Engineer: The target is a probable chemoreceptor glutamine deamidase, CheD, from Desulfovibrionaceae, and the sequence may be only one domain of it.
Target sequence: MKGLGHGLPKVFLQTGDCFFGIQPTLVTTVLGSCLAITMHVPQMGVGTICHAFLPDSAEQKMGGHDPQVCRFVDTALQNMLETLDKVGVPRRDLVVKLFGGSTGITMRGVANSSYDIGRRNIEMARKLLHFARLNIEVEDVGGSQGRKLLFHTQTGEIWVKKLNKMDWKKNPALAPVLR
Starting binder sequence: MIEIEVQDGIATVTDTDGTERKVPAEISIDILVLFLDDRTVVIAVDDYDVTEDADGTLRVTLLDQ

Modelled complex:
């Protein structure tokens, strides 16, 4: 079915960015070791999503001063919550989901490094959401496969296609995430 | 032009002056991460192209604006 989100604005979410949709928008992104956090407010029909690539802004400077807060899980989450607070959303109305955080791709499928950025991203998000008293409604995280994500900001619906190494520049058909 | 080759969690980075260094690296479908001695460098997939050699080495070409 190629009519999903027909007539809606479409946005491709770049690595390290956030998106906030007051207007219904179809947001796509591709996740490897990076983590997407989605938040949806069903009664207002608004949603936000990040594509964060590293967990902790305090551990490393990334080449100088940069206002791009959505590159790190900790500051992206803070930015998303502050944005929702400004529009008056009570925290109890948020539906939060996590996607991504796969292991890095090595030749021949062997991971020899303990850097494991994907795992660290997932763990930081779980920790910070716990401290914020936000339940995670759905997790589709980890593993060895990349993901193509489609997020409908008005309905909160998310479609996920698991990708293998050979698919990473493809635009494959999507299937809905089960809830 | 900086040249990057990734194999087995190691990136060989060749600088514009031809100087080579090898650093730990992690590549995924959305980012390449280089773990330098003094900092971590992240390159988004939109900023590079990747081709794979017959021996499995990934050749990473940075895209200029």
């Amino acid at each position: 079915m190629k009519g999903l989100g027909h007539g809606l604005p479409k946005v491709f979410l770049q690595t390290g960015d956030c998106f906030f949709g007051i207007q219904p928008t179809l947001v796509t992104t591709v996740l490897g070791s990076c983590l997407a956090i989605t938040m949806h407010v069903p009664q207002m029909g608004v949603g936000t999503i990040c594509h964060a690539f590293l967990p902790d802004s305090a551990e490393q400077k990334m080449g100088g001063h940069d206002p791009q807060v959505c590159r790190f899980v900790d500051t992206a989450l803070q930015n998303m919550l502050e944005t929702l607070d400004k529009v008056g959303v009570p925290r109890r109305d948020l539906v939060v989901k996590l996607f991504g955080g796969s292991t890095g791709i090595t030749m021949r499928g062997v991971a020899n490094s303990s850097y494991d950025i994907g795992r660290r991203n997932i763990e930081m998000a779980r920790k910070l959401l716990h401290f914020a008293r936000l339940n995670i409604e759905v997790e589709d995280v980890g593993g060895s496969q990349g993901r193509k994500l489609l997020f409908h900001t008005q309905t909160g619906e998310i479609w996920v296609k698991k990708l293998n190494k050979m698919d990473w520049k493809k635009n494959p058909a999507l299937a809905p995430v089960l809830r | 032009m900086i040249e990057i080759e990734v194999q087995d969690g190691i990136a060989t980075v060749t600088d514009t002056d031809g100087t080579e260094r090898k650093v730990p690296a992690e590549i995924s479908i959305d980012i390449l991460v280089l773990f330098l001695d003094d900092r971590t460098v992240v390159i988004a997939v939109d900023d590079y192209d990747v081709t794979e050699d017959a021996d499995g080495t990934l050749r990473v070409t940075l895209l200029d604006q």

Analyst: Everything we discuss, structures and rankings alike, is computed by a model judging the interface; nothing has been measured.

Engineer: The first step makes two replacements in the binder: tryptophan in place of Pro24 and glutamine in place of Glu52. Pro24, on strand 3, rests against the target's Tyr115, and Glu52, on strand 6, forms a salt bridge with the target's Lys165. What happens?

Analyst: The pair ranks far worse than the starting design, which remains the current lead. The model cannot place the variant reliably, so there are no new contacts to read. Glutamine has no charge to offer a lysine, which may be part of the loss, but the bulky tryptophan arrives at the same time and the two effects can't be separated.

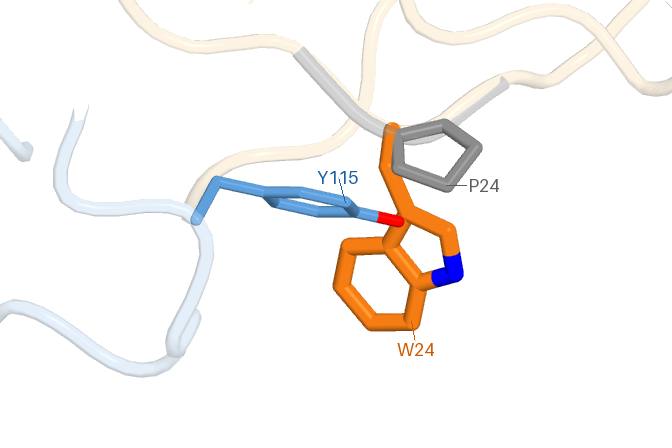
Tryptophan in place of Pro24, laid onto the earlier design's pose, near Tyr115 of the target (old side chain gray, new one orange, target residues blue). Throughout, dashed lines are the polar contacts of just the one model drawn; the description keeps to bonds found in a majority of the models.

Engineer: Now glycine in place of Pro24, with lysine in place of Val50. Val50 is on strand 6 and lies against the target's Trp168. Does a smaller residue at 24 fare differently?

Analyst: This one ranks worse too, though not by as much, and the current lead stays. Again the pose is too uncertain to describe. Glycine gives up the side chain that met Tyr115, and lysine puts a charge where a nonpolar group faced an aromatic ring. Either could hurt; the step doesn't say which does.

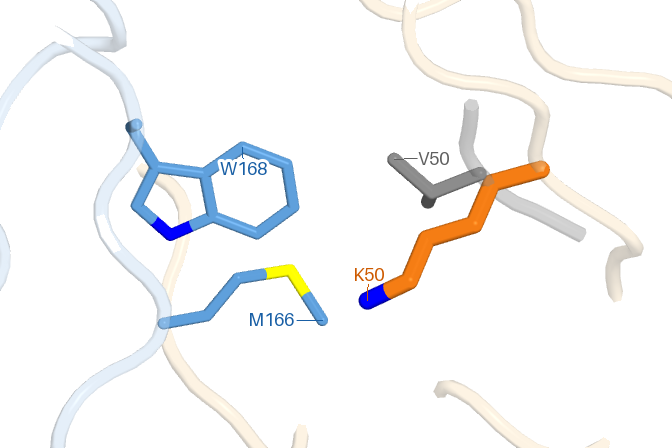
Lysine in place of Val50, with Met166 and Trp168 of the target.

Engineer: Next is a single replacement, leucine in place of Asp30. This loop residue touches the target's Leu31, Gly32 and Cys34, and its side chain hydrogen-bonds to His51 and to the backbone of Gly32, Ser33 and Cys34.

Analyst: The modelled interface deteriorates severely, and the lead is unchanged. No trustworthy pose comes back. The likely reason is polarity: leucine is close to aspartate in size but cannot form any of those hydrogen bonds.

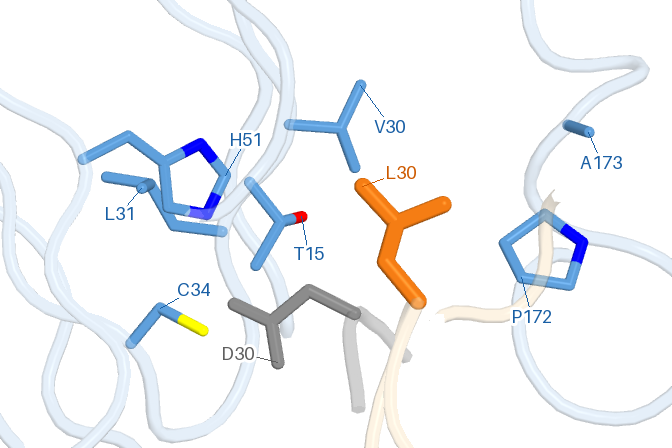
Leucine in place of Asp30, among target residues including Leu31, Cys34 and His51.

Engineer: The neighbouring loop residue, Ile29, touches Val30, Gly32 and Leu163 of the target. The step puts lysine in place of Ile29. Can a long, charged side chain work there?

Analyst: Not in the predictions: it ranks far worse, and the current lead carries on. The new contacts can't be read with any confidence. Lysine's charge probably sits poorly beside nonpolar residues such as Val30 and Leu163.

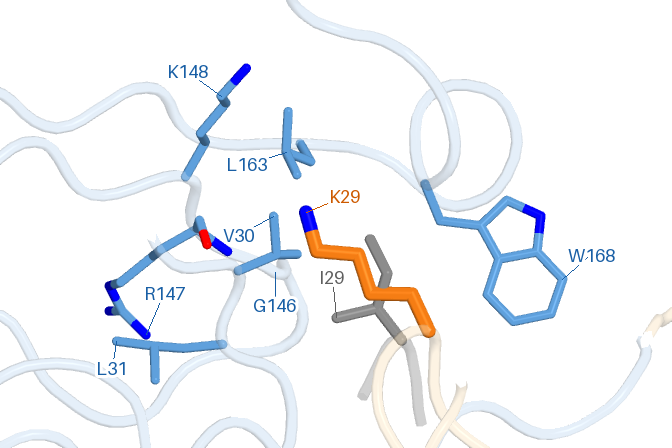
Lysine in place of Ile29, laid onto the earlier design's pose, near Val30, Leu163 and Trp168 of the target.

Engineer: What about leucine in place of Asp46? That aspartate is in a loop and only grazes the target's Phe12 and Gln14.

Analyst: The ranking hardly moves, so the lead stays as it is. Leu46 finds no lasting contact with the target. Since Asp46 was contributing little contact to begin with, there was probably little to lose.

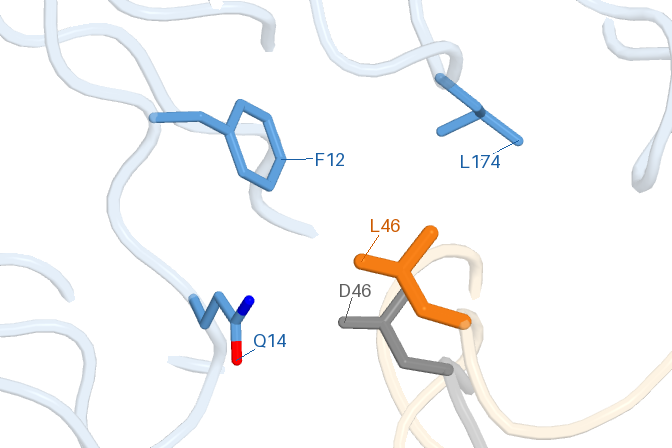
Leucine in place of Asp46, with Phe12, Gln14 and Leu174 of the target.

Engineer: Histidine in place of Ser28, then. Ser28 is on strand 3, touching the target's Gly32 and hydrogen-bonding to Ser33, both its side chain and its backbone.

Analyst: The variant ranks worse, and the current lead is kept. His28 still hydrogen-bonds to Ser33 and now touches Gly104, but the bond to Ser33's backbone is gone. Nearby, the binder's Pro24 loses Tyr115, and Glu26 loses its packing against Gly104 and Ile117. Histidine's greater size may be what disturbs these neighbours.

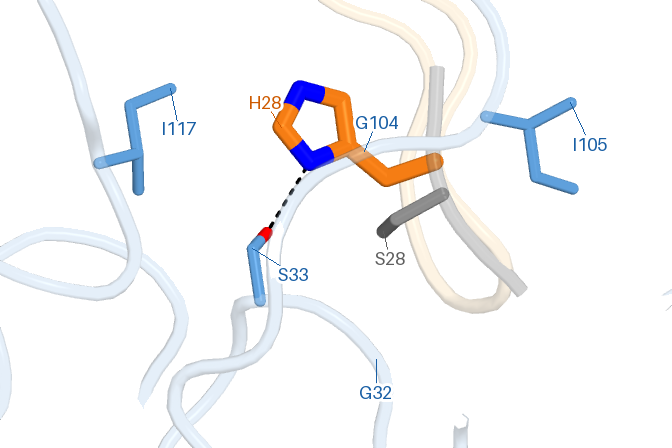
Histidine in place of Ser28, near Ser33 and Gly104 of the target.

Engineer: Two tyrosines come together here, one in place of Glu26 and one in place of Phe35. Glu26, on strand 3, touches Gly104 and Ile117 and hydrogen-bonds to the backbone of Gly104. Phe35, on strand 4, packs against Tyr115 and Ile117. All of those are target residues.

Analyst: Together they rank worse, so neither is carried forward. The model gives no dependable placement for either tyrosine. Position 26 gains bulk and loses its charge, while position 35 gains only a hydroxyl, but blame can't be assigned from the pair.

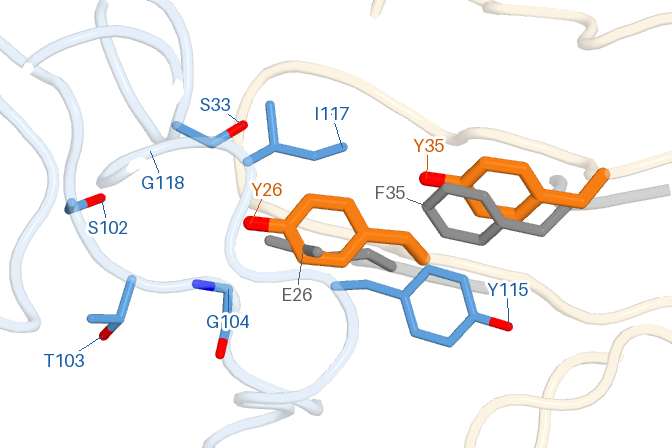
Tyrosine in place of Glu26 and of Phe35, near Gly104, Tyr115 and Ile117 of the target.

Engineer: Leucine in place of Asp30 returns, this time with tyrosine in place of Gly56. Gly56 is on strand 7 and has no steady contact with the target. Could the second replacement compensate?

Analyst: The result is again far worse than the current lead, which stands. The pose is unreliable once more. Leucine at position 30 was already this damaging alone, so its missing hydrogen bonds are probably enough to account for the result; what Tyr56 does remains unknown.

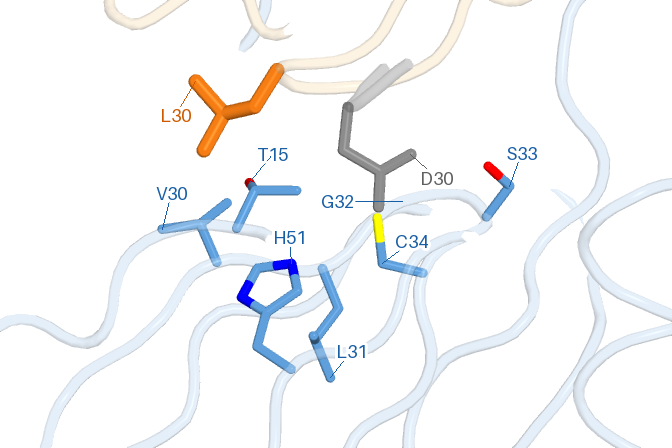
Leucine in place of Asp30, with Gly32, Ser33, Cys34 and His51 among the target residues.

Engineer: Leucine in place of Ile27 and arginine in place of Asp46 come next. Ile27, on strand 3, is held to the target's Ile105 by a hydrogen bond between the two backbones. Asp46 is the loop residue that grazes Phe12 and Gln14.

Analyst: It ranks about level, and the lead doesn't change. Leu27 keeps the backbone bond to Ile105, as might be expected when one nonpolar side chain replaces another of equal size. Arg46 packs on Gln14, and the backbone of the binder's Asp30 gains a hydrogen bond to Thr15. These extra contacts bring no clear benefit.

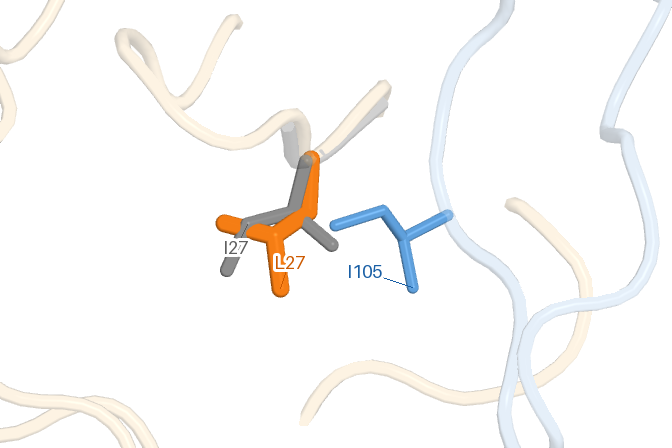
Leucine in place of Ile27, with Ile105 of the target.

Engineer: Position 46 again, with tyrosine in place of Asp46. Does an aromatic side chain make more of Phe12?

Analyst: It makes the contact, but the ranking stays about where it was, and so does the current lead. Tyr46 packs on Phe12, as two aromatic residues plausibly would. In the model, that contact alone doesn't improve the design.

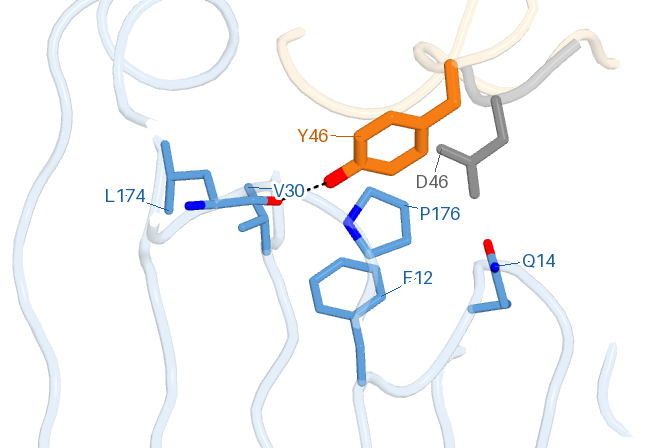
Tyrosine in place of Asp46, near Phe12 and Gln14 of the target.

Engineer: Now threonine in place of Asp30 with leucine in place of Val42. Asp30 has the hydrogen bonds described before. Val42, on strand 5, packs against the target's Phe53, Leu54 and Met62.

Analyst: The modelled interface deteriorates sharply, and the lead is retained. Neither new side chain can be placed with confidence. Threonine is polar but smaller and uncharged, so it may not replace aspartate's bonds. Leu42 could also contribute, and this step doesn't isolate it.

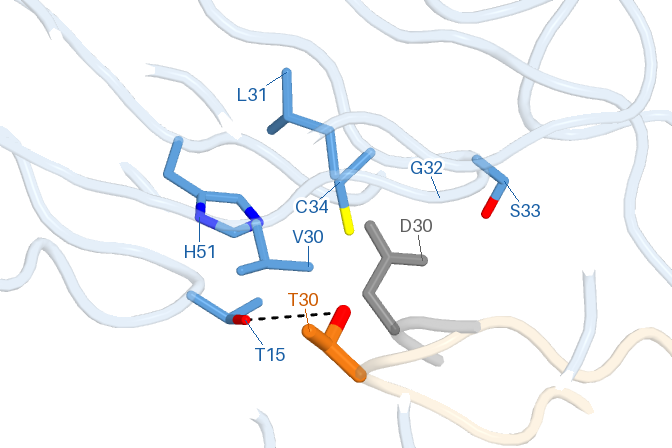
Threonine in place of Asp30, near Gly32, Ser33, Cys34 and His51 of the target.

Engineer: Lysine in place of Asp38 is paired with glutamate in place of Asp46. Both aspartates are in loops; Asp38 only brushes the target's Gln60, and Asp46 grazes Phe12 and Gln14.

Analyst: This pair ranks better and becomes the current lead, with Lys38 and Glu46 both carried forward. Glu46 now packs on Gln14, and its side chain hydrogen-bonds to Thr15 and to Thr15's backbone. Its extra length over aspartate may be what lets it reach. Lys38 has no steady contact, yet its share of the gain can't be ruled out.

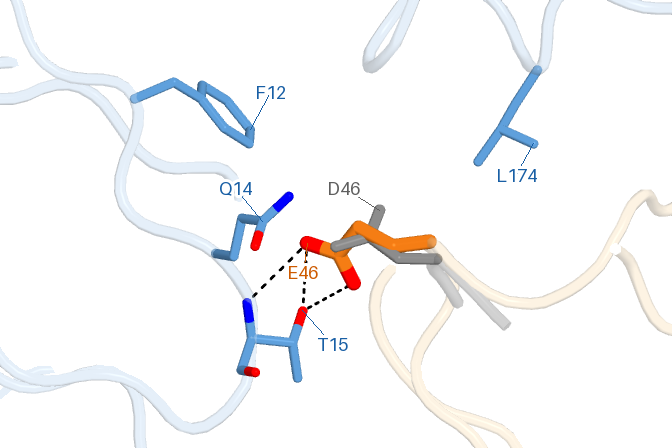
Glutamate in place of Asp46, near Gln14 and Thr15 of the target.

Engineer: From that new lead, glycine in place of Asp8. This is a loop residue with no steady contact with the target.

Analyst: There is no real change in rank, so Asp8 stays. Gly8 comes just within reach of Thr106, and the binder's Glu26 picks up packing on Met107. The original side chain had no steady role at the interface, which fits the flat result.

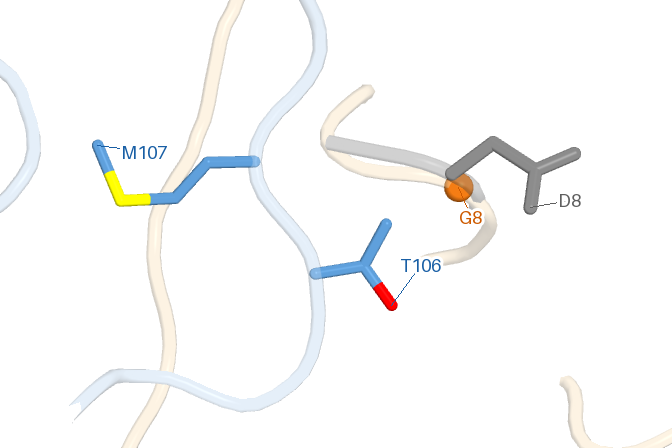
Glycine in place of Asp8, with Thr106 and Met107 of the target.

Engineer: Glutamate in place of Ala25 and leucine in place of Tyr48 make up the next step. Ala25 is on strand 3 and Tyr48 on strand 6, and neither has a steady contact with the target.

Analyst: Even so, the pair ranks far worse, and the current lead is unchanged. No reliable pose is available. The contacts don't explain the drop, and the two replacements can't be told apart.

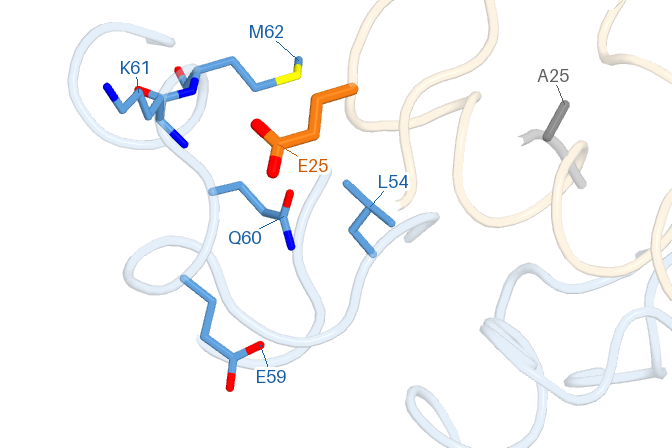
Glutamate in place of Ala25, laid onto the earlier design's pose, near target residues including Leu54, Glu59 and Lys61.

Engineer: Proline in place of Val42, on its own. In the current lead, Val42 packs on the target's Phe53 and Leu54.

Analyst: The modelled interface improves, and Pro42 joins the current lead. It packs on the same two residues, so a compact nonpolar side chain still suits the spot. Elsewhere, Asp30's backbone gains a hydrogen bond to Thr15 and Glu46 packs on Thr15. Whether those small shifts account for the gain is uncertain.

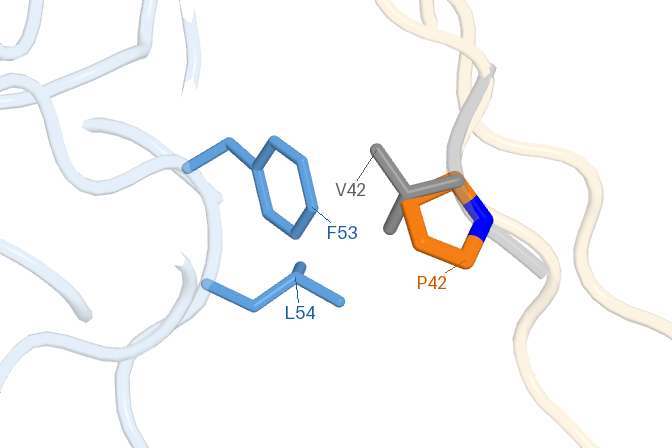
Proline in place of Val42, with Phe53 and Leu54 of the target.

Engineer: Back to strand 6, with leucine in place of Glu52. In the current lead, Glu52 touches the target's Lys169 and forms a salt bridge with it.

Analyst: It ranks far worse, and Glu52 is kept. The model doesn't settle on a dependable pose. Leucine has no negative charge to pair with a lysine, which is the likeliest reason.

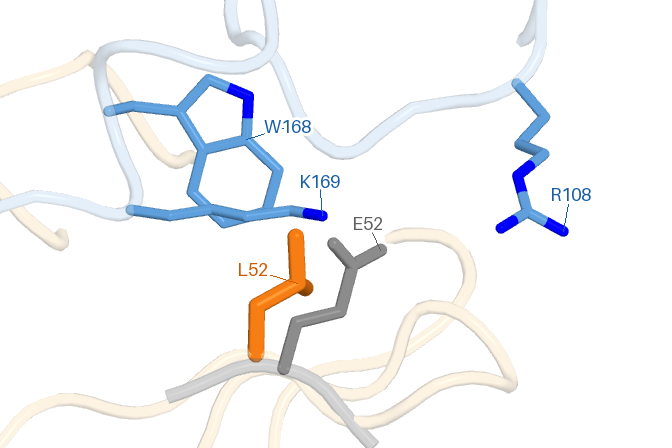
Leucine in place of Glu52, laid onto the earlier design's pose, near Trp168 and Lys169 of the target.

Engineer: Valine in place of Glu26 and proline in place of Asp37 come together. Glu26 now hydrogen-bonds to the backbone of Gly104 and Ile117 and packs on both, but it also sits close to the target's Asp116, another negative charge. Asp37 is in a loop without steady contact.

Analyst: The pair ranks better and becomes the current lead. Val26 packs on Gly104, Thr106, Tyr115 and Ile117, and the binder's Ala44 now meets Phe53. There are costs: Ser28 loses its bond to Ser33's side chain, Ile29 its packing on Asp167, and Asp30 its backbone bond to Thr15. Removing the charge near Asp116 probably helps, though Pro37, which touches nothing steadily, may also matter.

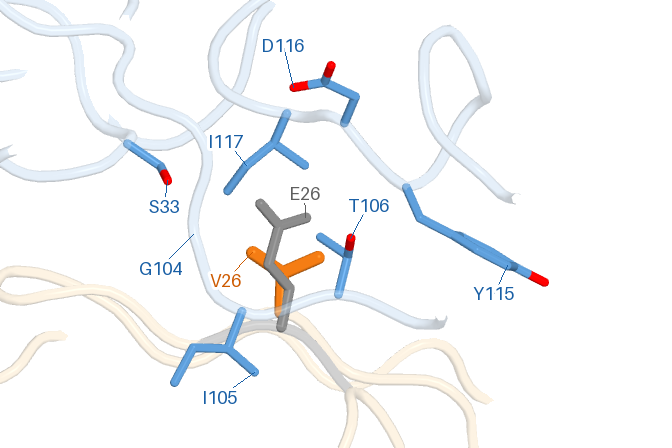
Valine in place of Glu26, near Gly104, Thr106, Tyr115, Asp116 and Ile117 of the target.

Engineer: Leucine in place of Ile27 reappears, now with asparagine in place of Thr40. Ile27 packs on Ile105 and keeps its backbone bond there; Thr40, on strand 5, barely reaches the target's Leu54 and Glu59.

Analyst: This ranks far worse, and the current lead holds. On paper the contacts look good: Leu27 keeps the backbone bond and packs on Trp168, Asn40 packs on and hydrogen-bonds to Tyr115, and Val33 reaches Leu54. Only Leu58's packing on Trp168 is lost. The contacts don't explain so large a drop. Leu27 was neutral beside Arg46 in an earlier lead, which casts some suspicion on Asn40 without proving it.

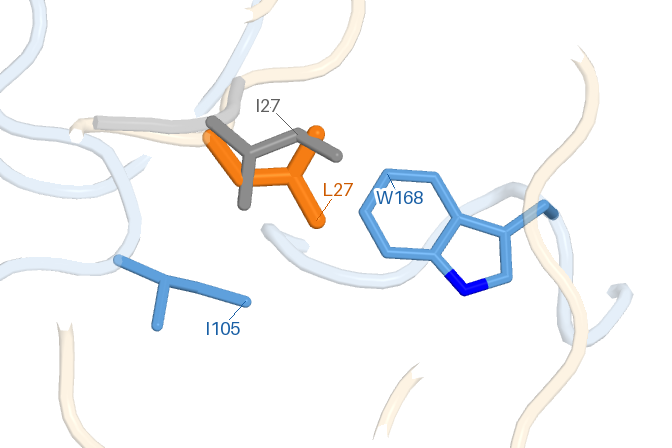
Leucine in place of Ile27, with Ile105 and Trp168 of the target.

Engineer: Which design is the best overall, then?

Analyst: The current lead, with Val26, Pro37, Lys38, Pro42 and Glu46. It ranks far better than the starting design, and its predicted interface is confident.
Best design sequence: MIEIEVQDGIATVTDTDGTERKVPAVISIDILVLFLPKRTVPIAVEDYDVTEDADGTLRVTLLDQ

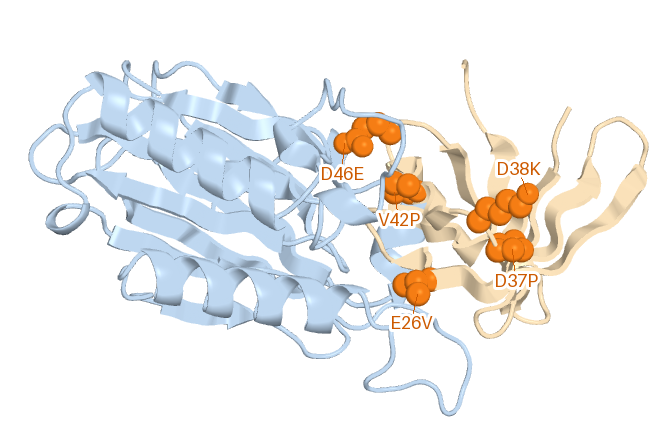
The whole complex, target in pale blue and binder in pale orange, with the side chains that differ from the starting design as orange spheres.

Engineer: What does this target want from a binder?

Analyst: The predictions favor an acid at position 30 above all: aspartate bonds with His51 and the backbone of Gly32, Ser33 and Cys34, and every step that replaces it ranks far worse. Beside it, position 29 wants a nonpolar side chain, not lysine, and position 28 something small and polar, since histidine ranks worse.

Position 26 appears to suit a compact nonpolar residue facing Gly104, Thr106, Tyr115 and Ile117, away from a clash of charge with Asp116. Valine came with Pro37, however, and the less favorable tyrosine came with another change. Position 42 takes proline well against Phe53 and Leu54.

At position 52, keep the acid near the target's lysines. Leucine alone is far worse, and glutamine fares badly in a pair, although Glu52 is not among the main contacts of the final model. Position 46 tolerates much, but glutamate, which reaches Thr15, appears only in a pair that improves.

Other positions are less settled. Proline at 24 and valine at 50 remain the safer choices, as their replacements were tested only in pairs that rank worse. Ala25, Tyr48 and Thr40 deserve caution too: changes there accompany large losses that the contacts don't explain. A new contact, by itself, is no promise of a better predicted interface.